Engineer: How does a nanobody grip a surface where acidic and basic side chains sit close together, among small polar residues and exposed backbone? That is the problem at this site on a polymerase nucleotidyl transferase domain-containing protein from Cyanophyceae.

The target sequence is: MTSTSPRTEQVLSTLRLHRGDWQKRFHVVDIGIFGSVARGDARPDSDVDVWVRLEPLTPYALVHLKQELETLLSTAVDLVRLRERMNPSLKQRILDEGLRP

The starting nanobody is: QVQLQESGGGLVQPGGSLRLSCAASGFTSDINPMSWVRQAPGEGREWVSVIYFGNGFLYYVDSVKGRFTIARDNVKNTLYLLMDSLKSDDTAVYYCAKRASSGGSRDDSYWGQGTQVTVSS

In silico complex, binder last:
């Protein structure tokens, strides 16, 4: 039995479809989800937690990427930049739960 | 301010049909989804169906697939749940809910007061 719900796969498919464009426009080098959608235990109306690596970070990139994600996924998105120095519990949660498209 | 009001519940026999309505007011543009959620006495809440407005994606819990249809009327700002082939297990209070925007720290929603659906012979 697969652990991937239809909502999780719908989210991953959306990321997969757009990641090339985001690489060019926002310098996205890696992207994925975490949290309840990634774990497969989200409520059907849950927000989506997205992690992203940007190299380099440019002005407004995170704001614009969050807005695009919210439009494409039709829900609120919590967008977290994954980087070397960040809150250690949050980083570990992303490493433990993260799914790439 | 957001207000949600359900109607259309009632007593039906097994195999019957109902259409629930949720009149929505107080918001005009919001990406957050709307849901039908049901709760039977002594049970937890169950998300029955969710509509995502931007991309047309629809969710149904497995037990209602093929029997229930979520739909909306943008002119009347009304969300519907069309319920066919009702079973006794569908007996519950049905709520209309809309996700509120949050900073990701809590899972807040606006809720209506509910409408009772009773499926009994």
């Amino acid at each position: 039995m697969t652990s991937t719900s239809p909502r999780t796969e719908q989210v991953l498919s959306t990321l997969r479809l757009h990641r090339g464009d985001w690489q060019k426009r926002f310098h996205v080098v890696d992207i994925g989800i975490f949290g309840s959608v990634a774990r497969g235990d989200a409520r059907p109306d849950s927000d989506v937690d997205v992690w992203v690596r940007l190299e380099p970070l440019t002005p407004y990139a995170l704001v614009h990427l969050k807005q695009e994600l919210e439009t494409l996924l039709s829900t609120a998105v919590d967008l977290v930049r994954l980087r070397e120095r960040m809150n250690p519990s949050l980083k570990q949660r992303i490493l433990d739960e993260g799914l790439r498209p | 301010q957001v207000q949600l009001q359900e109607s259309g519940g009632g007593l039906v026999q097994p195999g019957g049909s109902l259409r629930l309505s949720c009149a929505a007011s107080g918001f005009t543009s919001d990406i957050n989804p709307m849901s039908w959620v049901r709760q039977a006495p002594g049970e937890g809440r169950e998300w029955v169906s969710v509509i995502y407005f931007g991309n047309g994606f629809l969710y149904y819990v497995d037990s209602v697939k093929g029997r229930f249809t979520i739909a909306r009327d943008n002119v009347k700002n009304t969300l519907y749940l069309l319920m066919d082939s009702l079973k006794s297990d569908d007996t519950a209070v049905y709520y209309c809910a809309k996700r509120a925007s949050s900073g990701g720290s809590r899972d807040d929603s606006y809720w209506g007061q509910g409408t009772q659906v009773t499926v009994s012979s």

Analyst: Every structure and binding effect here is a model prediction, not an experimental finding. Each step builds on the current lead, the best design so far, and is compared with it.

Engineer: What does I31P do in the binder's CDR1 loop?

Analyst: It is expected to hurt. I31 rests against target E70 and T75, and the proline variant has no reliable pose. Proline may constrain the loop while supplying less of that contact.

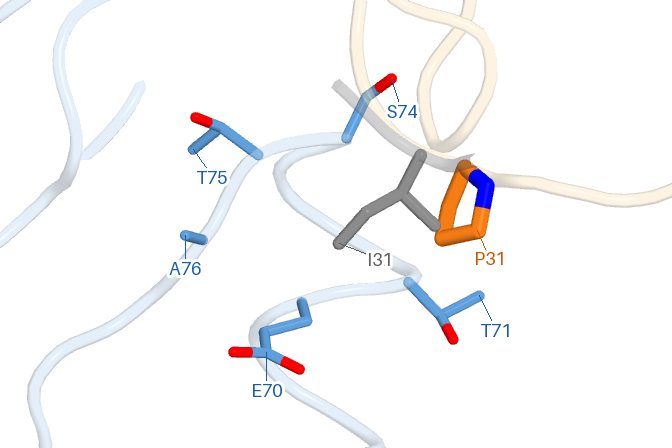
I31P near target E70, T75 and their neighbours, with the old side chain gray, the new one orange and target residues blue. The close-ups each come from a single predicted structure, whose polar contacts are dashed; the text follows the consensus of the predictions, so the two can differ.

Engineer: And S35M, also in CDR1?

Analyst: Predicted binding is weaker. S35 only grazes target D45. Methionine may be too long for that space, though its placement is uncertain.

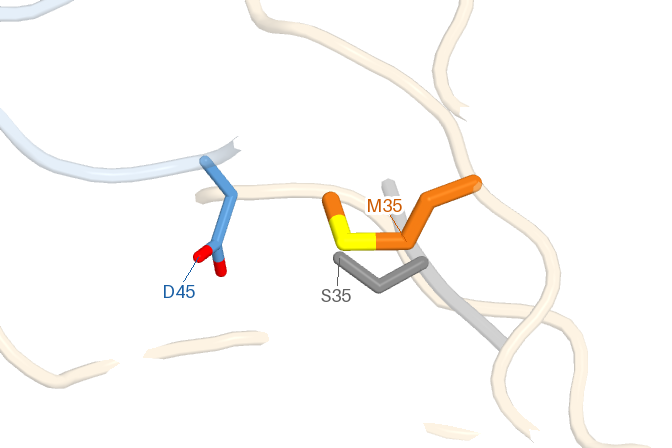
S35M beside target D45.

Engineer: What about I31L?

Analyst: This too is expected to hurt. Leucine is similarly hydrophobic but branches farther from the backbone, so the fit against target E70 and T75 may depend on shape. There is no dependable pose to confirm it.

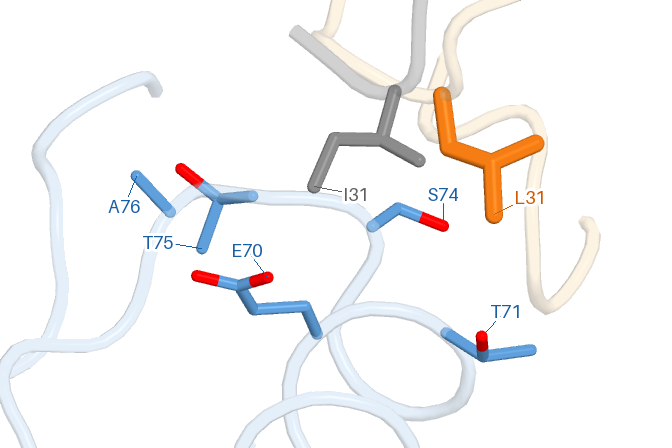
I31L with target E70, T71, S74, T75 and A76.

Engineer: What happens with I31H/V50N?

Analyst: Predicted binding is much weaker. I31 meets target E70 and T75, while V50 in CDR2 covers target P44 and D45. Both become more polar, plausibly spoiling that packing, but the new arrangement is unclear and neither change can be blamed alone.

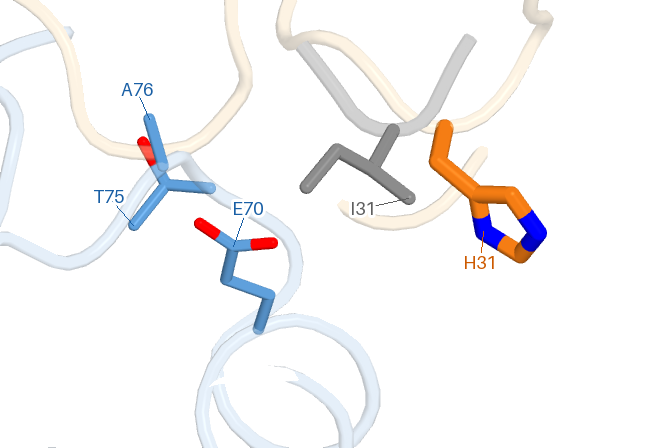
I31H laid onto the earlier design's pose, near target E70, T75 and A76.

Engineer: And I31A/R99K?

Analyst: The pair is expected to hurt. In CDR3, R99 forms a salt bridge with target D47 and a hydrogen bond to the backbone of target D45, despite the nearby positive charge of target R43. Lysine keeps the charge without arginine's broad bonding group, and alanine trims the binder's contact surface at 31. Either could matter, and the pose is unresolved.

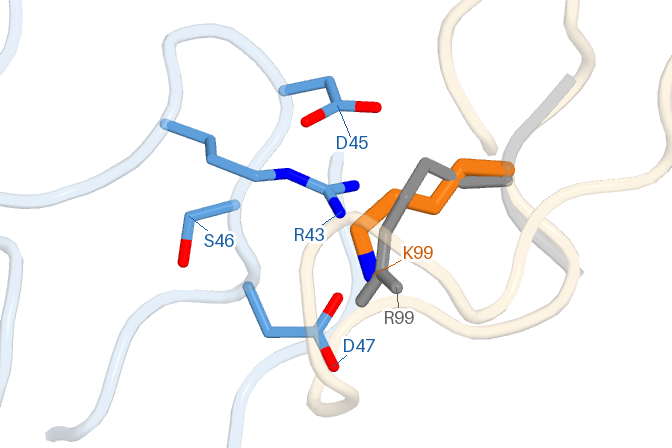
R99K laid onto the earlier design's pose, with target R43, D45, S46 and D47.

Engineer: How does Y59W fare in CDR2?

Analyst: It weakens predicted binding. Y59 lies against target P44, a common pairing of an aromatic ring with proline. Tryptophan cannot be placed with confidence, and may be too bulky.

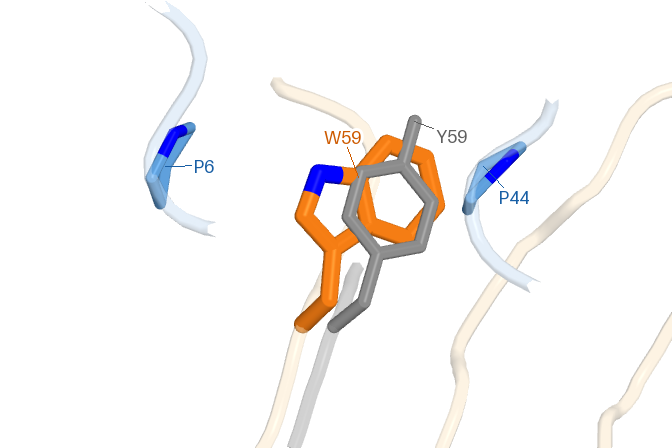
Y59W near target P6 and P44.

Engineer: What about S102R/D107L in CDR3?

Analyst: Predicted binding is much stronger, and this becomes the current lead. D107 forms a salt bridge with target R43, whereas L107 settles against target A76. A nonpolar contact may be worth more here than an ion pair competing with water. Neither S102 nor R102 touches the target steadily, but the changes come together, so the credit cannot be divided.

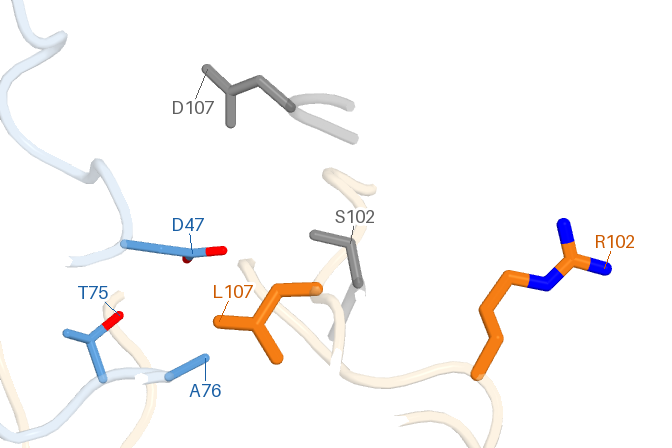
S102R/D107L with the old binder laid onto the new pose, near target D47, T75 and A76.

Engineer: With those carried forward, what does Y59F do?

Analyst: It is expected to hurt badly. Both rings lie against target P44, so the contacts do not explain why losing the hydroxyl costs so much.

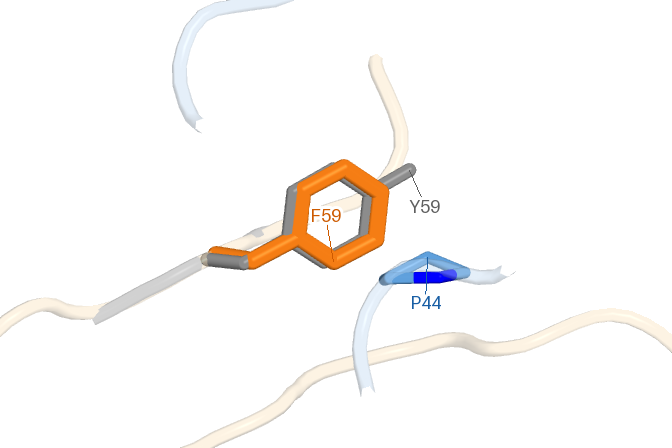
Y59F beside target P44.

Engineer: And F53L in CDR2?

Analyst: That is expected to help, and it joins the current lead. Either residue hydrogen-bonds to target S74 through its own backbone, but binder N55 now also nestles against that serine. The smaller side chain may let the loop sit more snugly.

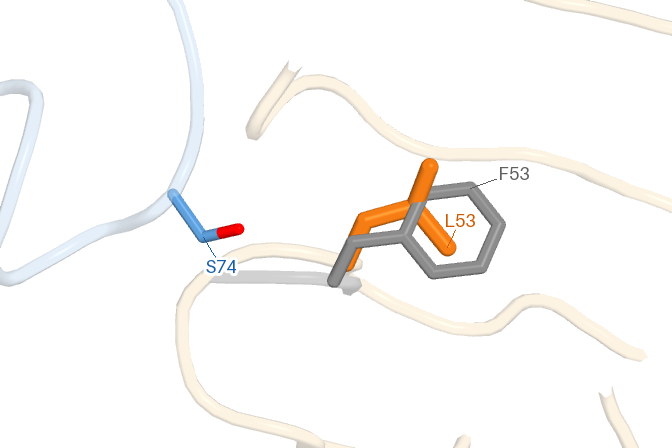
F53L beside target S74.

Engineer: What about Y52R/G54E in the same loop?

Analyst: Predicted binding falls sharply. Y52 touches target R7 and S74, and hydrogen-bonds to target R7 and the backbone of target P44. G54 bonds through its backbone to target S74. The variant has no trustworthy pose, but adding charges and losing glycine's flexibility could disturb this network.

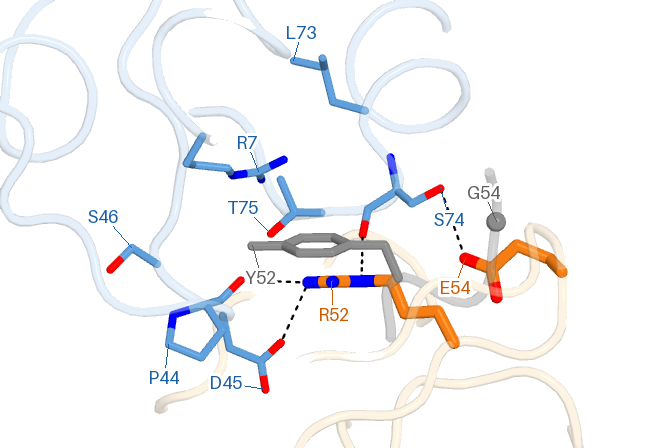
Y52R/G54E among target residues including R7, P44 and S74.

Engineer: And Y52R alone?

Analyst: Predicted binding is again much weaker. R52 bonds to the target backbone at P44 and S46, and binder N32 gains a bond to the backbone of target A76. However, arginine loses tyrosine's contact with target S74 and its bond to target R7, putting two positive charges together instead. Those costs probably outweigh the new bonds.

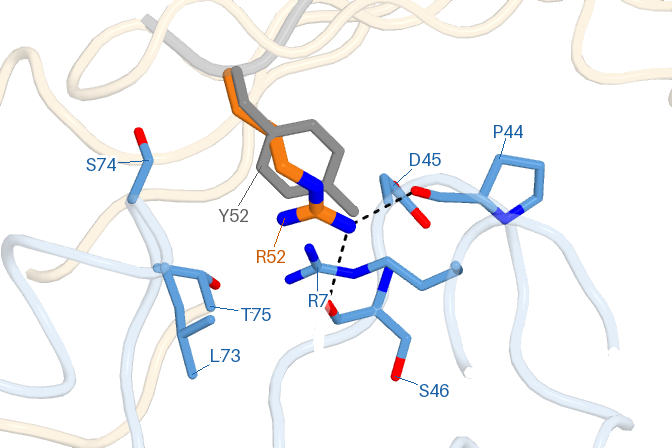
Y52R among target residues including R7, P44, S46 and S74.

Engineer: What does S109W do in CDR3?

Analyst: It is expected to hurt greatly. S109 just brushes target R43. Tryptophan can stack on arginine, but no clear pose emerges here, perhaps for lack of room.

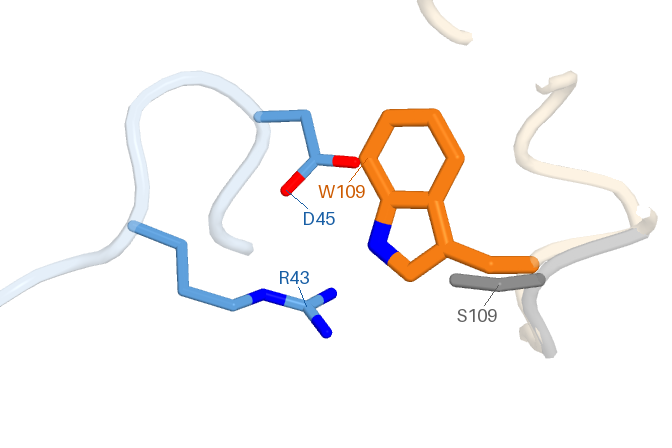
S109W laid onto the earlier design's pose, near target R43 and D45.

Engineer: How about F57M in CDR2?

Analyst: Predicted binding is far weaker. F57 spans P6, R7 and Q10 on a target helix, while methionine reaches only Q10, suggesting that the broad ring matters. Binder Y52 and R99 gain contacts, but V50 loses its packing against target D45, as does N55 against target S74.

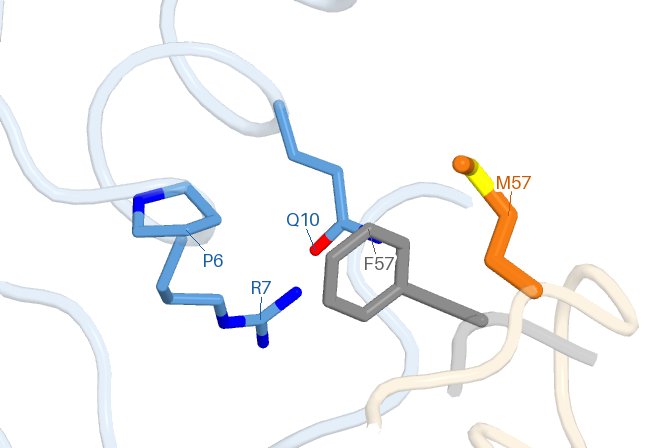
F57M with target P6, R7 and Q10.

Engineer: Back in CDR1, what about I31Y?

Analyst: It is expected to hurt. In the current lead, I31 touches target E70 and S74, with a backbone hydrogen bond to the latter. Tyrosine keeps these, bonds to target E70 and reaches target T71 and T75. The contacts do not explain the loss, and having more of them is no guarantee of improvement.

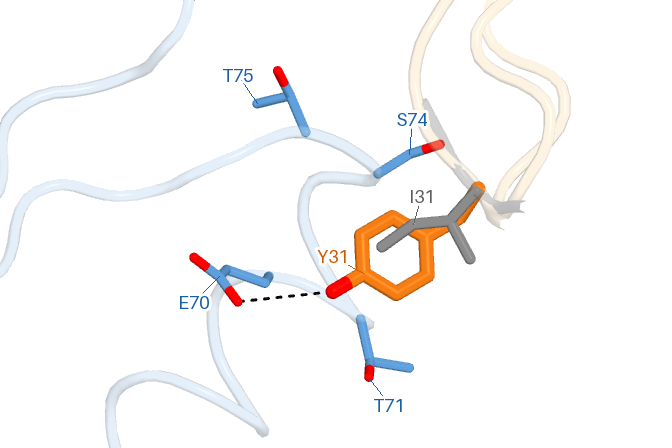
I31Y with target E70, T71, S74 and T75.

Engineer: And L53F/R99S?

Analyst: Together they make predicted binding much weaker. The first undoes a favorable change at a position that bonds to target S74. The second removes the charge that pairs with target D47 and the long side chain resting on target D45. Both probably contribute, though the resulting pose is uncertain.

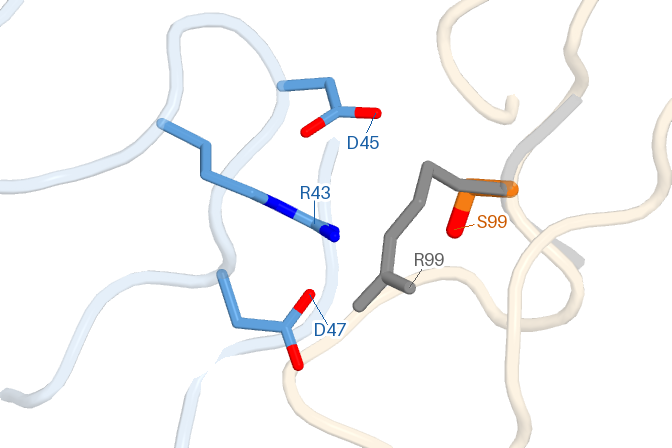
R99S laid onto the earlier design's pose, with target R43, D45 and D47.

Engineer: What happens with I31L/P33A in CDR1?

Analyst: A large loss of binding is predicted. I31 fits against target E70 and S74, and P33 against target D45, while neither replacement can be placed reliably. I31L alone is unfavorable in the starting design, and alanine may also loosen the loop, but its share is unknown.

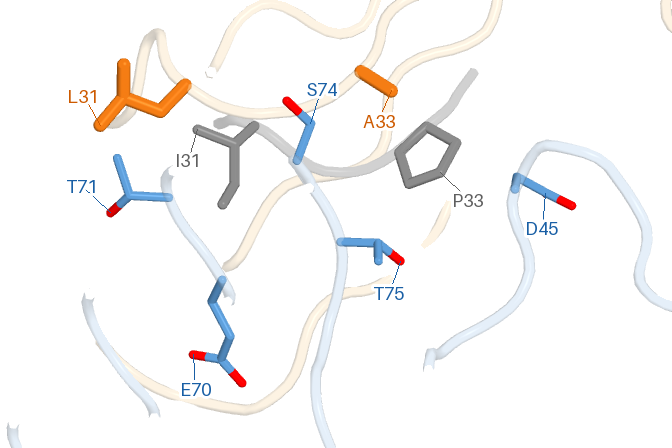
I31L/P33A with target D45, E70, T71, S74 and T75.

Engineer: What about F57E?

Analyst: It is expected to hurt substantially. Glutamate touches and hydrogen-bonds to target Q10, but gives up the ring's contacts with target P6 and R7, forming no salt bridge to that arginine. Binder V50 and N55 lose the same packing as with methionine, which again suggests that covering the helix matters.

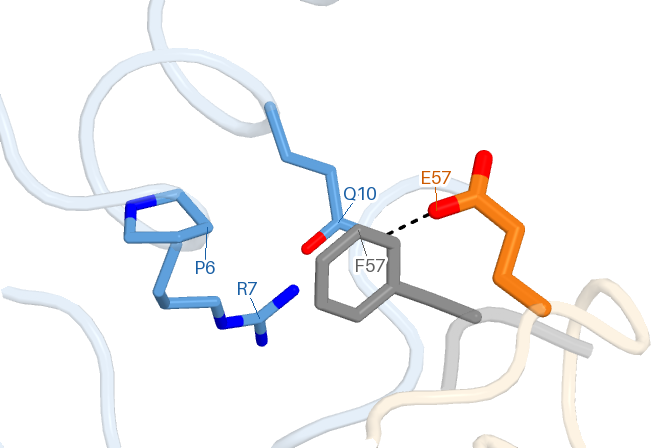
F57E with target P6, R7 and Q10.

Engineer: And N32L/Y59V, across CDR1 and CDR2?

Analyst: Predicted binding is much weaker. N32 only skims target S74, T75 and A76, while leucine makes firmer contact with target T75. Valine, however, loses tyrosine's hold on target P44, and binder N55 and L107 lose their packing against target S74 and A76, respectively. Other changes at binder position 59 make Y59V a suspect, but this step does not isolate it.

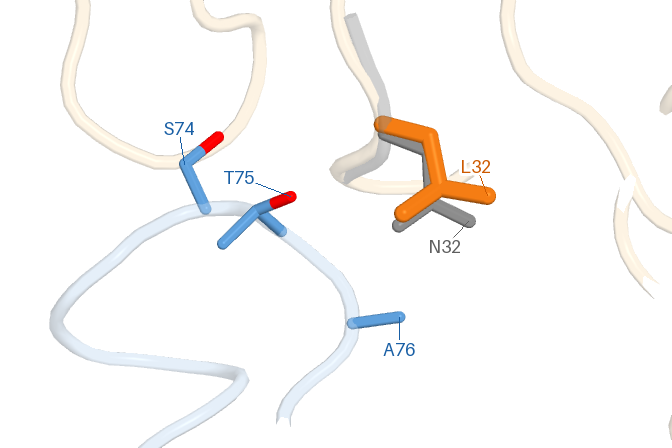
N32L near target S74, T75 and A76.

Engineer: Which design comes out best overall?

Analyst: The one carrying F53L/S102R/D107L, with a confidently modelled interface and much stronger predicted binding than the start.

Its sequence is: QVQLQESGGGLVQPGGSLRLSCAASGFTSDINPMSWVRQAPGEGREWVSVIYLGNGFLYYVDSVKGRFTIARDNVKNTLYLLMDSLKSDDTAVYYCAKRASRGGSRLDSYWGQGTQVTVSS

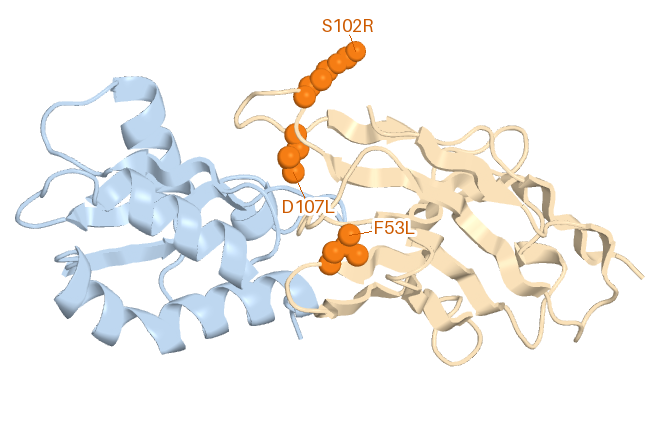
The whole final complex, with the target pale blue, the binder pale orange and the side chains of F53L/S102R/D107L as orange spheres.

Engineer: So what does this target want from a binder?

Analyst: The predictions favor close packing around the target loop from R43 to D47. Binder P33, V50, Y59 and framework W47 supply it, with W47 hydrogen-bonding to target D45 and R99 pairing with target D47. They also favor aromatic rings at binder Y52 and F57, facing the helix around target R7.

Around target S74, the preference is for hydrogen bonds from the binder backbone at I31, L53 and G54, with N55 alongside. Isoleucine fares best among the residues tried at 31, and leucine beats phenylalanine at 53. In CDR3, nonpolar L107 against target A76 is favored together with R102.

On the binder, the predictions argue against arginine at 52, losing the ring at 57, replacing tyrosine at 59 even conservatively, and adding bulk at 35 or 109.